# Questions at the Interface: A Minibinder Against a DUF1801 Domain-Containing Protein

Our target is a DUF1801 domain-containing protein from Actinomycetota, and the chain we work with may be a single domain of it.

Target sequence: MRVDASTIPEYFEAAGDRESDLREIDRIITQAAPDLKRQLFVGPSITMIGYGEMTWERPSGSGVWPLLGVALQKHYFAVYVAATRDGVMLAEHYSDRLGKTNNGKSCIRFRRVSDIDETEFANAVTDAVAWAEVQEERFGRNCAVPLLDGTGTE

The binder is a minibinder of 64 residues, built from two main helices and a few short strands.

Starting binder sequence: EEFTEEDKTLLSFFFESMNYDVEFDGSTAKLRATSDIDEDIAELAKEFFKLFLANSGLSFKIEQ

Look first at the target's site. It mixes aromatic residues (Trp56, Trp65, Tyr80, Phe139) with small or flexible ones (Ala82, Gly87, Met89), and it carries basic residues too: Arg2, Arg58, Lys105, Arg109. One loop, Gly104 to Ser106, offers backbone as well as side chains.

The starting binder meets this surface mostly through helix 1. Its Phe13 and Phe14 lie against target aromatics, its Glu16 hydrogen-bonds around Lys105 to Cys107, and its Asp7 forms a salt bridge with target Arg58. Helix 2 adds Phe48 and Phe52 near Trp56.

Everything here, shapes and binding effects alike, is calculated; nothing has been measured. At each step we change the best design so far, which I call the baseline, and ask what happens.

## Phe14 to Gln, Glu16 to Asp, Leu51 to Ala

Three mutations arrive together. In the binder's helix 1, Phe14 rests on target Pro44 and Trp65, while Glu16 touches Gly104, Lys105 and Cys107 and hydrogen-bonds along that loop. In helix 2, Leu51 makes a hydrogen bond to Ser60 through its backbone. What does the trio do to the interaction with the target?

Prediction: it loosens the interaction, by a large margin, so the baseline stays. The model gives no trustworthy placement for the new side chains. Losing an aromatic ring and shortening an acid are both plausible causes, but the trio cannot separate them.

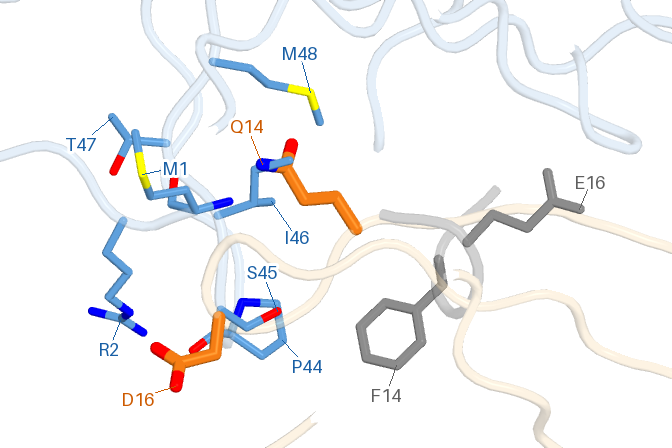
Phe14 to Gln and Glu16 to Asp laid onto the earlier design's pose, old side chains gray, new ones orange, and target residues including Pro44, Ser45 and Ile46 blue. Dashes in these pictures mark polar contacts in a single prediction; the text counts only contacts that most of the models share.

## Leu51 to Ile

Now position 51 alone. The binder's Leu51 reaches target Ser60 through its backbone, and the mutation swaps one greasy side chain for another of the same size. Does this variant gain or lose affinity for the target?

Prediction: neither; affinity is about unchanged, and the baseline stays. Ile51 keeps the backbone hydrogen bond to Ser60. That fits the chemistry, since the contact does not depend on the side chain that changed.

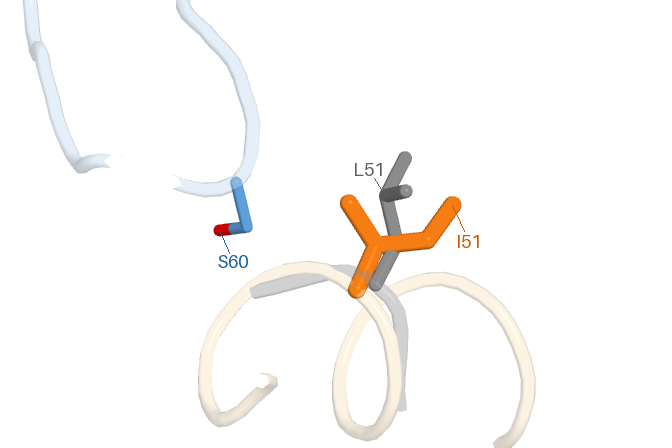
Leu51 to Ile, shown with target Ser60.

## Phe14 to His

Back to helix 1, with one mutation. The binder's Phe14 still sits on target Pro44 and Trp65, and histidine would put a smaller, more polar ring there. Is this variant better, worse, or the same as the baseline for binding the target?

Prediction: worse, plainly, and the baseline stays. The new ring has no reliable modelled position. One inference is that, with Phe13 still beside it, the more polar ring is a poorer match for this greasy contact. Hold on to that condition about the neighbor.

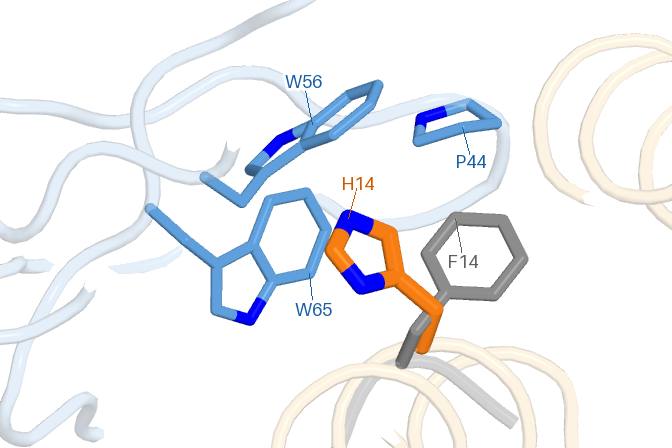
Phe14 to His laid onto the earlier design's pose, with target Pro44, Trp56 and Trp65.

## Leu58 to Ala

Leu58 lies in a loop of the binder and has no steady contact with the target. Alanine trims it back. Is this something I'd regret ordering, binding-wise?

Prediction: not really; binding is about unchanged, and the baseline stays. Ala58 has no steady contact either. Elsewhere the model shifts: binder Glu6, Glu23 and Asp40 gain salt bridges with target Arg138, Lys105 and Arg2, while Phe13, Phe14 and Met18 lose their touches on Met48, Pro44 and Ser45. Perhaps these offset one another.

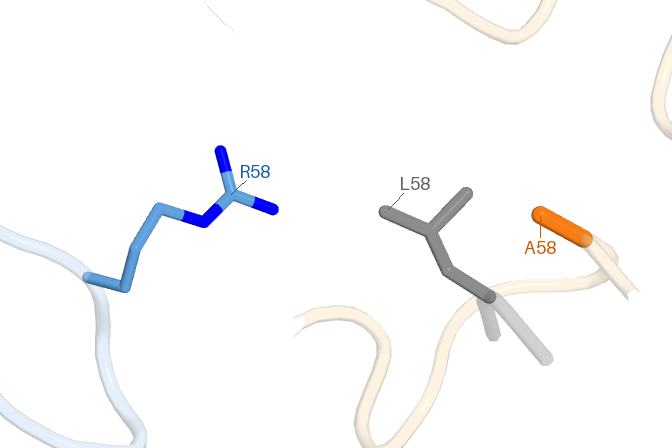
Leu58 to Ala, shown with target Arg58.

## Leu10 to Met

The binder's Leu10, in helix 1, nestles between target Trp56 and Phe139. Methionine is also greasy, but longer and more flexible. What does it do to the interaction?

Prediction: nothing notable; the interaction holds, and the baseline stays. Met10 keeps Trp56 and trades Phe139 for Trp65, while the neighboring Phe13 lets go of target Val81. One apolar side chain seems able to stand in for another here.

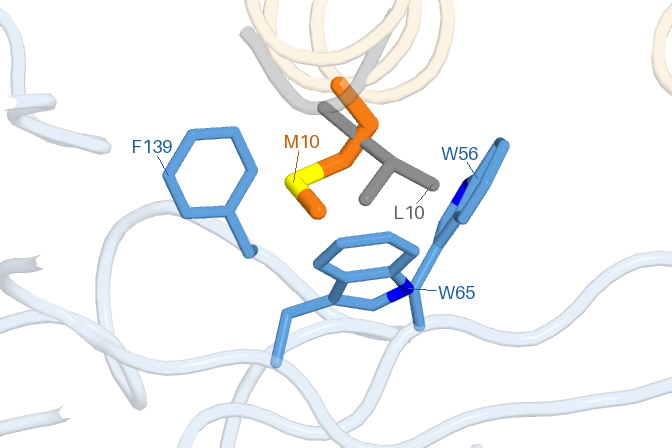
Leu10 to Met, shown with target Trp56, Trp65 and Phe139.

## Phe14 to Leu, Ser17 to Asp, Ser56 to Asn

Another trio. The binder's Phe14 covers target Pro44 and Trp65, Ser17 sits one helical turn on against Ile46 and Tyr80, and Ser56, in a loop, only grazes Arg58. Does the variant gain or lose affinity?

Prediction: it loses affinity, heavily, and the baseline stays. None of the three new residues gets a pose worth trusting. A charged aspartate beside Ile46 and Tyr80 is a reasonable suspect, but nothing here tests it alone.

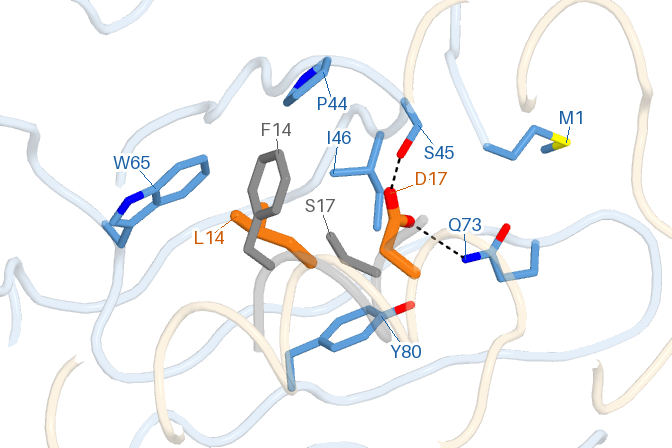
Ser17 to Asp and Phe14 to Leu, with target residues including Pro44, Ile46, Trp65 and Tyr80.

## Lys8 to Arg, Glu16 to Val, Phe48 to Ala

The binder's Lys8 makes only a fleeting contact with target Met89. Glu16 holds its network of hydrogen bonds to Lys105, Ser106 and Cys107, and Phe48, in helix 2, covers Trp56. With all three mutated, is the variant better, worse, or the same as the baseline?

Prediction: worse, and the baseline stays. The modelled positions of the new side chains are all uncertain. Valine cannot make the hydrogen bonds of glutamate, and alanine offers far less surface than phenylalanine, so either loss might matter.

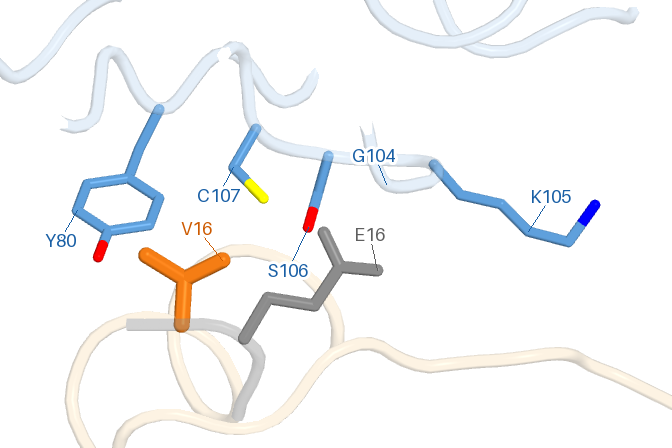
Glu16 to Val, with target Tyr80, Gly104, Lys105, Ser106 and Cys107.

## Phe13 to Leu, Phe14 to His, Ser59 to Thr

Histidine returns at position 14, this time with company. The binder's Phe13 touches target Met48, Trp65, Tyr80, Val81 and Ala82; Phe14 touches Pro44 and Trp65; Ser59, in strand 3, has no steady contact. Is this set something I'd regret ordering?

Prediction: no, it improves binding, and this variant becomes the baseline. Leu13 now meets Trp65, Ala82, Met89 and Ser106, and His14 lies on Trp56 and Trp65. Ser17 also reaches Trp65, while Glu23 and Asp40 form salt bridges with Lys105 and Arg2. A smaller residue at 13 may make room for His14, though the set does not prove it.

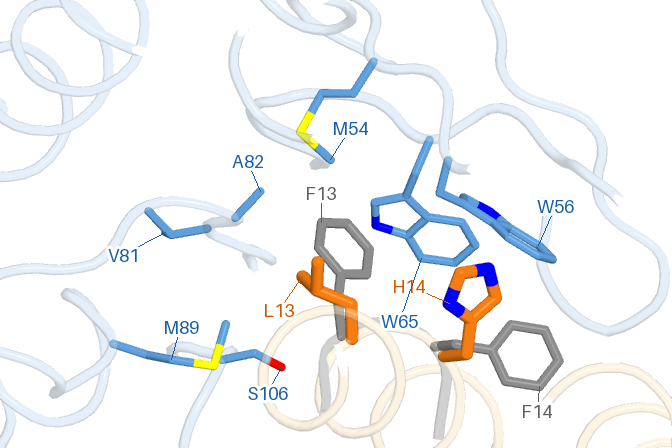
Phe13 to Leu and Phe14 to His, with target residues including Trp56, Trp65, Ala82, Met89 and Ser106.

## Glu6 to Arg, Leu13 to Tyr, Glu23 to Phe

In the new baseline, the binder's Glu6 touches target Phe139, Leu13 holds the contacts we have just seen, and Glu23 pairs with Lys105. What does changing all three do to the interaction?

Prediction: it loosens the interaction, by a large margin, and the baseline stays. Tyr13 looks busy, touching Trp65, Tyr80, Val81 and Ala82 and hydrogen-bonding to the backbone of Pro66. But Arg6 only skims Phe139, and Phe23, with no charge, leaves Lys105 without its partner. That last loss may contribute.

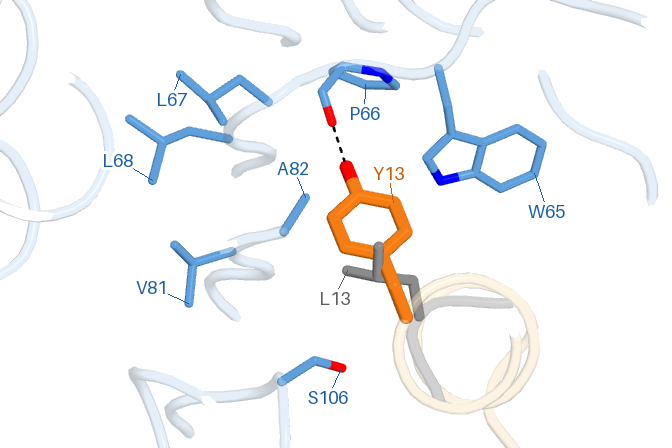
Leu13 to Tyr, with target residues including Trp65, Pro66, Val81, Ala82 and Ser106.

## Glu16 to Phe

Position 16 now stands alone. The binder's Glu16 touches target Gly104 through Cys107, and its side chain hydrogen-bonds to the backbone of Lys105, Ser106 and Cys107 and to Ser106 itself. Does phenylalanine gain or lose affinity?

Prediction: it loses affinity, by a wide margin, and the baseline stays. The model cannot settle on a place for the ring. Phenylalanine has no acid group to take over those hydrogen bonds, which is the likeliest reason.

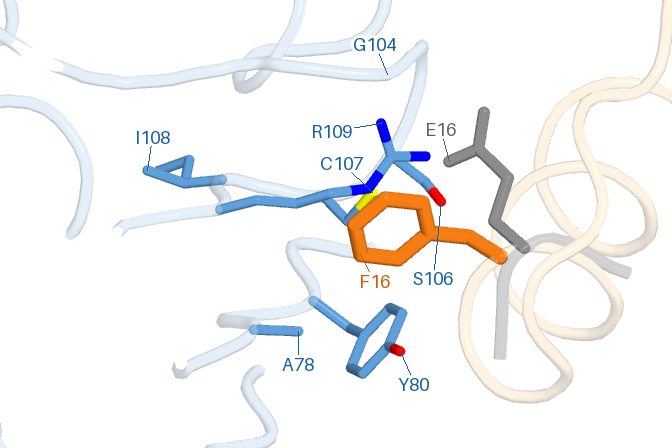
Glu16 to Phe laid onto the earlier design's pose, with target residues including Tyr80, Gly104, Ser106 and Cys107.

## Leu51 to Glu

We have seen isoleucine at this helix 2 position; now comes a charge. The binder's Leu51 still makes its backbone hydrogen bond to target Ser60. Is the glutamate variant better, worse, or the same as the baseline?

Prediction: worse, by a lot, and the baseline stays. No dependable pose emerges for Glu51. Since isoleucine is tolerated, the likely trouble is the charge in a spot that suits a greasy side chain.

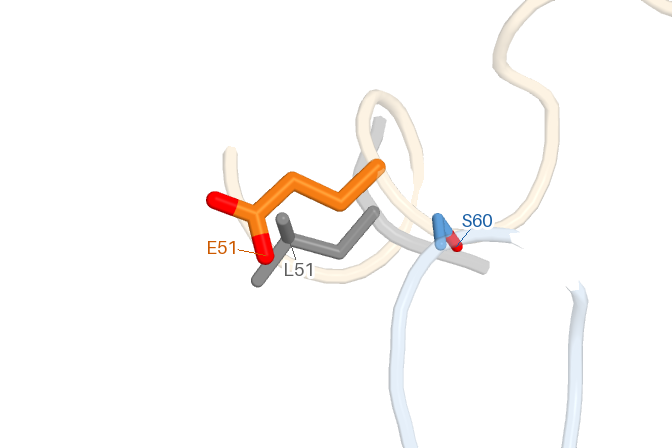
Leu51 to Glu laid onto the earlier design's pose, with target Ser60.

## Glu6 to Pro, Thr9 to Val, Ile41 to Val

The binder's Glu6 and Thr9, both in helix 1, touch target Phe139 and Met89, and Ile41, in helix 2, touches Ser45. Is this trio something I'd regret ordering?

Prediction: probably; binding gets much worse, and the baseline stays. The new residues cannot be placed with any assurance. Proline generally fits poorly inside a helix, which makes it a candidate, but the blame stays shared.

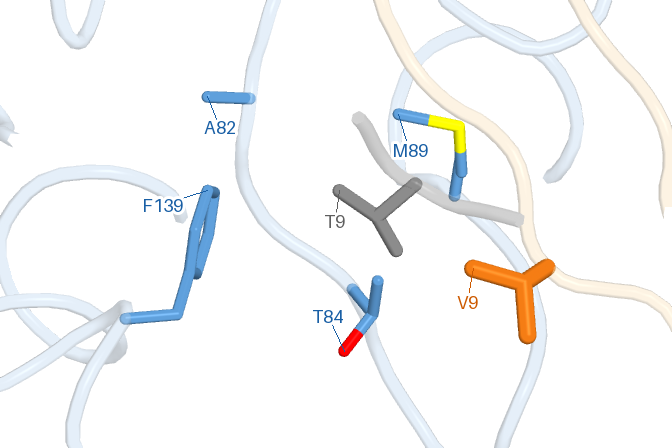
Thr9 to Val laid onto the earlier design's pose, with target Ala82, Thr84, Met89 and Phe139.

## Glu23 to Gln

The binder's Glu23, in strand 1, forms a salt bridge with target Lys105. Glutamine has nearly the same size and shape but no charge. What does the swap do to the interaction?

Prediction: it loosens the interaction, by a large margin, and the baseline stays. Gln23 has no firm modelled position. With size nearly constant, the missing negative charge opposite a lysine is the natural suspect.

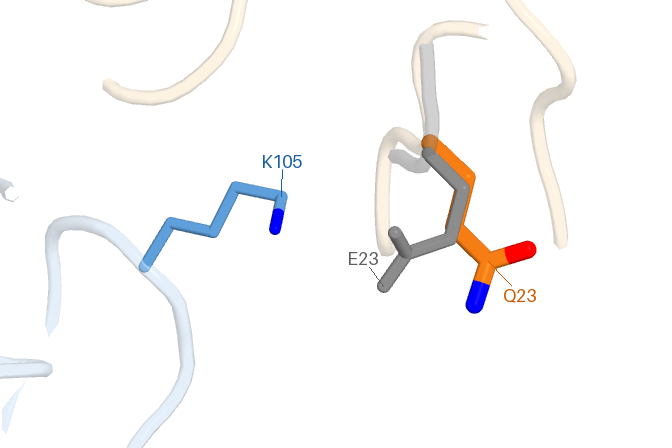
Glu23 to Gln laid onto the earlier design's pose, with target Lys105.

## Glu16 to Met

Position 16 again, with the binder's Glu16 still joined to the target loop from Gly104 to Cys107. Methionine is flexible and of comparable length, but uncharged. Does the variant gain or lose affinity?

Prediction: it loses affinity, again heavily, and the baseline stays. The pose of Met16 is not one to rely on. Length alone evidently does not rescue the position, and the missing acid group remains the simplest explanation.

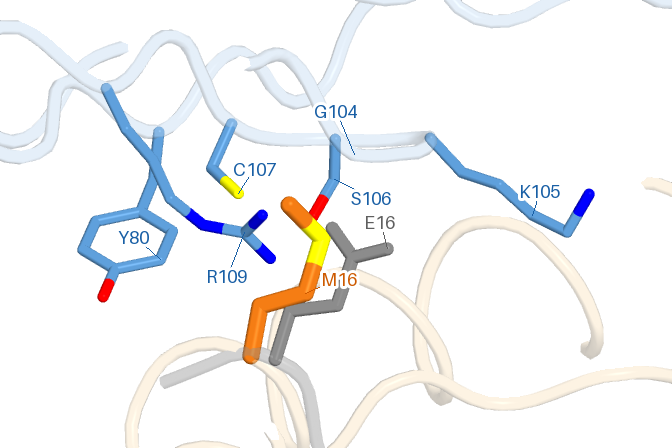
Glu16 to Met laid onto the earlier design's pose, with target residues including Gly104, Lys105, Ser106 and Cys107.

## Glu5 to Leu

Near the start of helix 1, the binder's Glu5 has only a marginal contact with target Gly87. Leucine replaces its charge with a greasy side chain. Is the variant better, worse, or the same as the baseline?

Prediction: better, and it becomes the baseline. Leu5 settles against Thr84 and Gly87. Nearby, Leu13 gains Tyr80 and a backbone hydrogen bond to Ser106 but gives up Met89, and Leu51 now touches Ser60. An apolar side chain probably uses this patch better than a charge that had no partner.

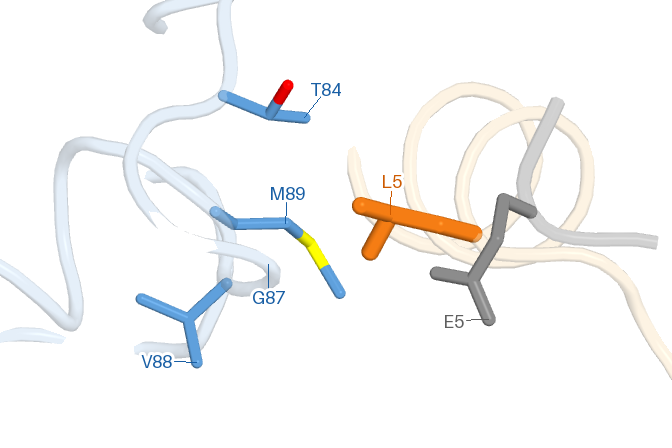
Glu5 to Leu, with target Thr84, Gly87, Val88 and Met89.

## Glu6 to Trp, Glu16 to His, Leu51 to Tyr

In this baseline the binder's Glu6 pairs with target Arg138 and touches Phe139, Glu16 keeps its loop network, and Leu51 holds Ser60. All three become ring-bearing residues. Is this something I'd regret ordering?

Prediction: probably; binding gets much worse, and the baseline stays. None of the rings has a convincing placement. Glu16 lost its acid group in earlier steps with similar results, so that loss may weigh here too.

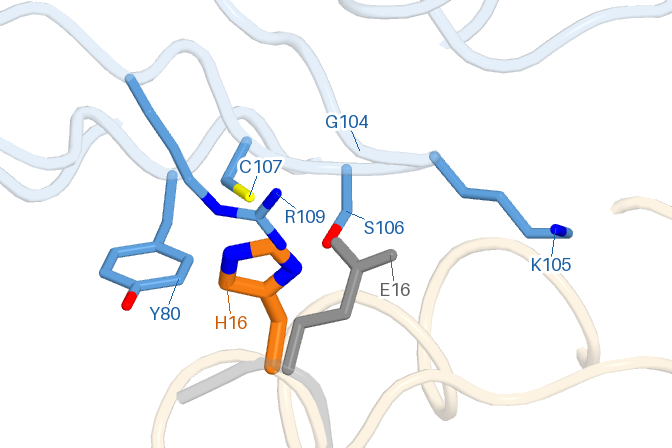
Glu16 to His laid onto the earlier design's pose, with target residues including Tyr80, Lys105, Ser106 and Cys107.

## Glu6 to Val, Ser17 to Phe, Glu23 to Leu

The binder's Glu6 again starts with Arg138 and Phe139, Ser17 with target Ile46, Trp65 and Tyr80, and Glu23 with Lys105. What does this trio do to the interaction?

Prediction: it loosens the interaction, by a large margin, and the baseline stays. Yet Phe17 gains Met48 and a backbone hydrogen bond to Ser45, Val6 keeps Phe139, and Leu10 adds Arg58 and Trp65. Against that, both salt bridges go, as do the backbone hydrogen bonds from Ser12 and Leu13 to Ser106. The lost charges may outweigh the added grease.

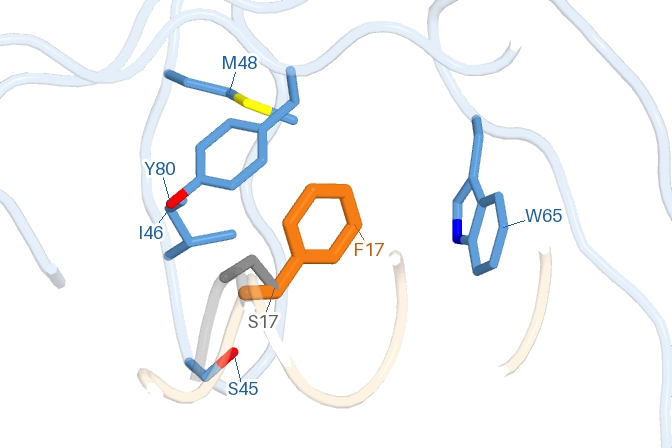
Ser17 to Phe, with target Ser45, Ile46, Met48, Trp65 and Tyr80.

## Thr9 to Leu

The binder's Thr9, in helix 1, touches target Ala82, Met89 and Phe139. Leucine is larger and wholly apolar. Does the variant gain or lose affinity?

Prediction: it gains affinity, and it becomes the baseline. Leu9 touches Ala82, Ala83, Met89 and Trp131, letting go of Phe139, while Glu16 loses one hydrogen bond, to the backbone of Cys107. The larger greasy surface probably suits this apolar pocket.

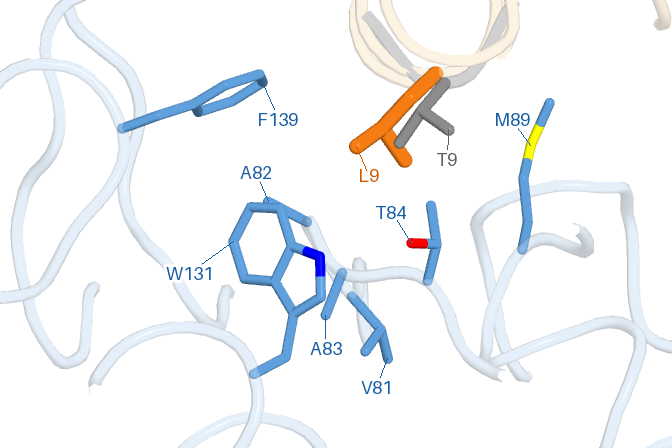
Thr9 to Leu, with target residues including Ala82, Ala83, Met89, Trp131 and Phe139.

## What This Target Wants

This last variant is the best overall, predicted to bind far better than the starting design, with a confidently modelled interface.

Final binder sequence: EEFTLEDKLLLSLHFESMNYDVEFDGSTAKLRATSDIDEDIAELAKEFFKLFLANSGLTFKIEQ

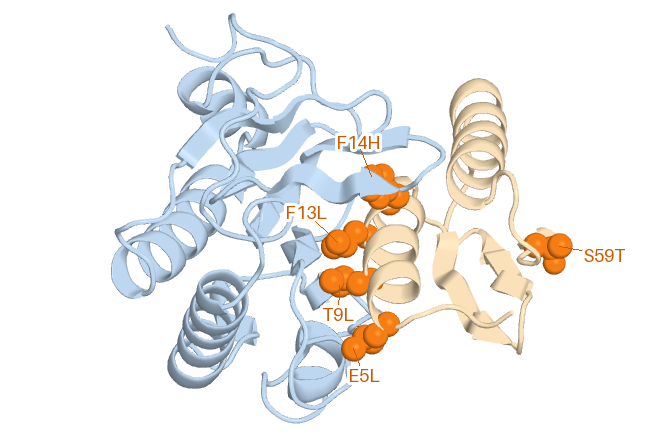
The whole final complex, target pale blue and binder pale orange, with the side chains that differ from the start as orange spheres.

What do the predictions favor? Above all, an acid at binder position 16, facing the target's loop from Gly104 to Cys107. Phenylalanine and methionine each fail there alone, and aspartate, valine and histidine sit in losing groups, so even the shorter acid is unproven. Position 23 also favors glutamate, opposite Lys105: glutamine alone costs a great deal.

Along helix 1, the predictions favor leucine at positions 5 and 9, against Thr84 and Gly87 and against the Ala82, Met89 and Trp131 patch. Position 10 accepts leucine or methionine. Positions 13 and 14 are best read as a pair: leucine with histidine arrives in a winning set, while histidine beside the original phenylalanine loses. Ser59 to Thr came with that set, so its share is unknown.

At position 51, leucine or isoleucine is favored and glutamate is to be avoided. Position 58, away from the interface, tolerates alanine. Changes at positions 6, 17, 41 and 48 appear only in losing groups, so keeping Glu6, Ser17, Ile41 and Phe48 is the cautious choice rather than a proven need.

The broad lesson: place grease against the apolar patches, keep acids opposite the lysine and its loop, and do not assume that more contacts mean stronger predicted binding.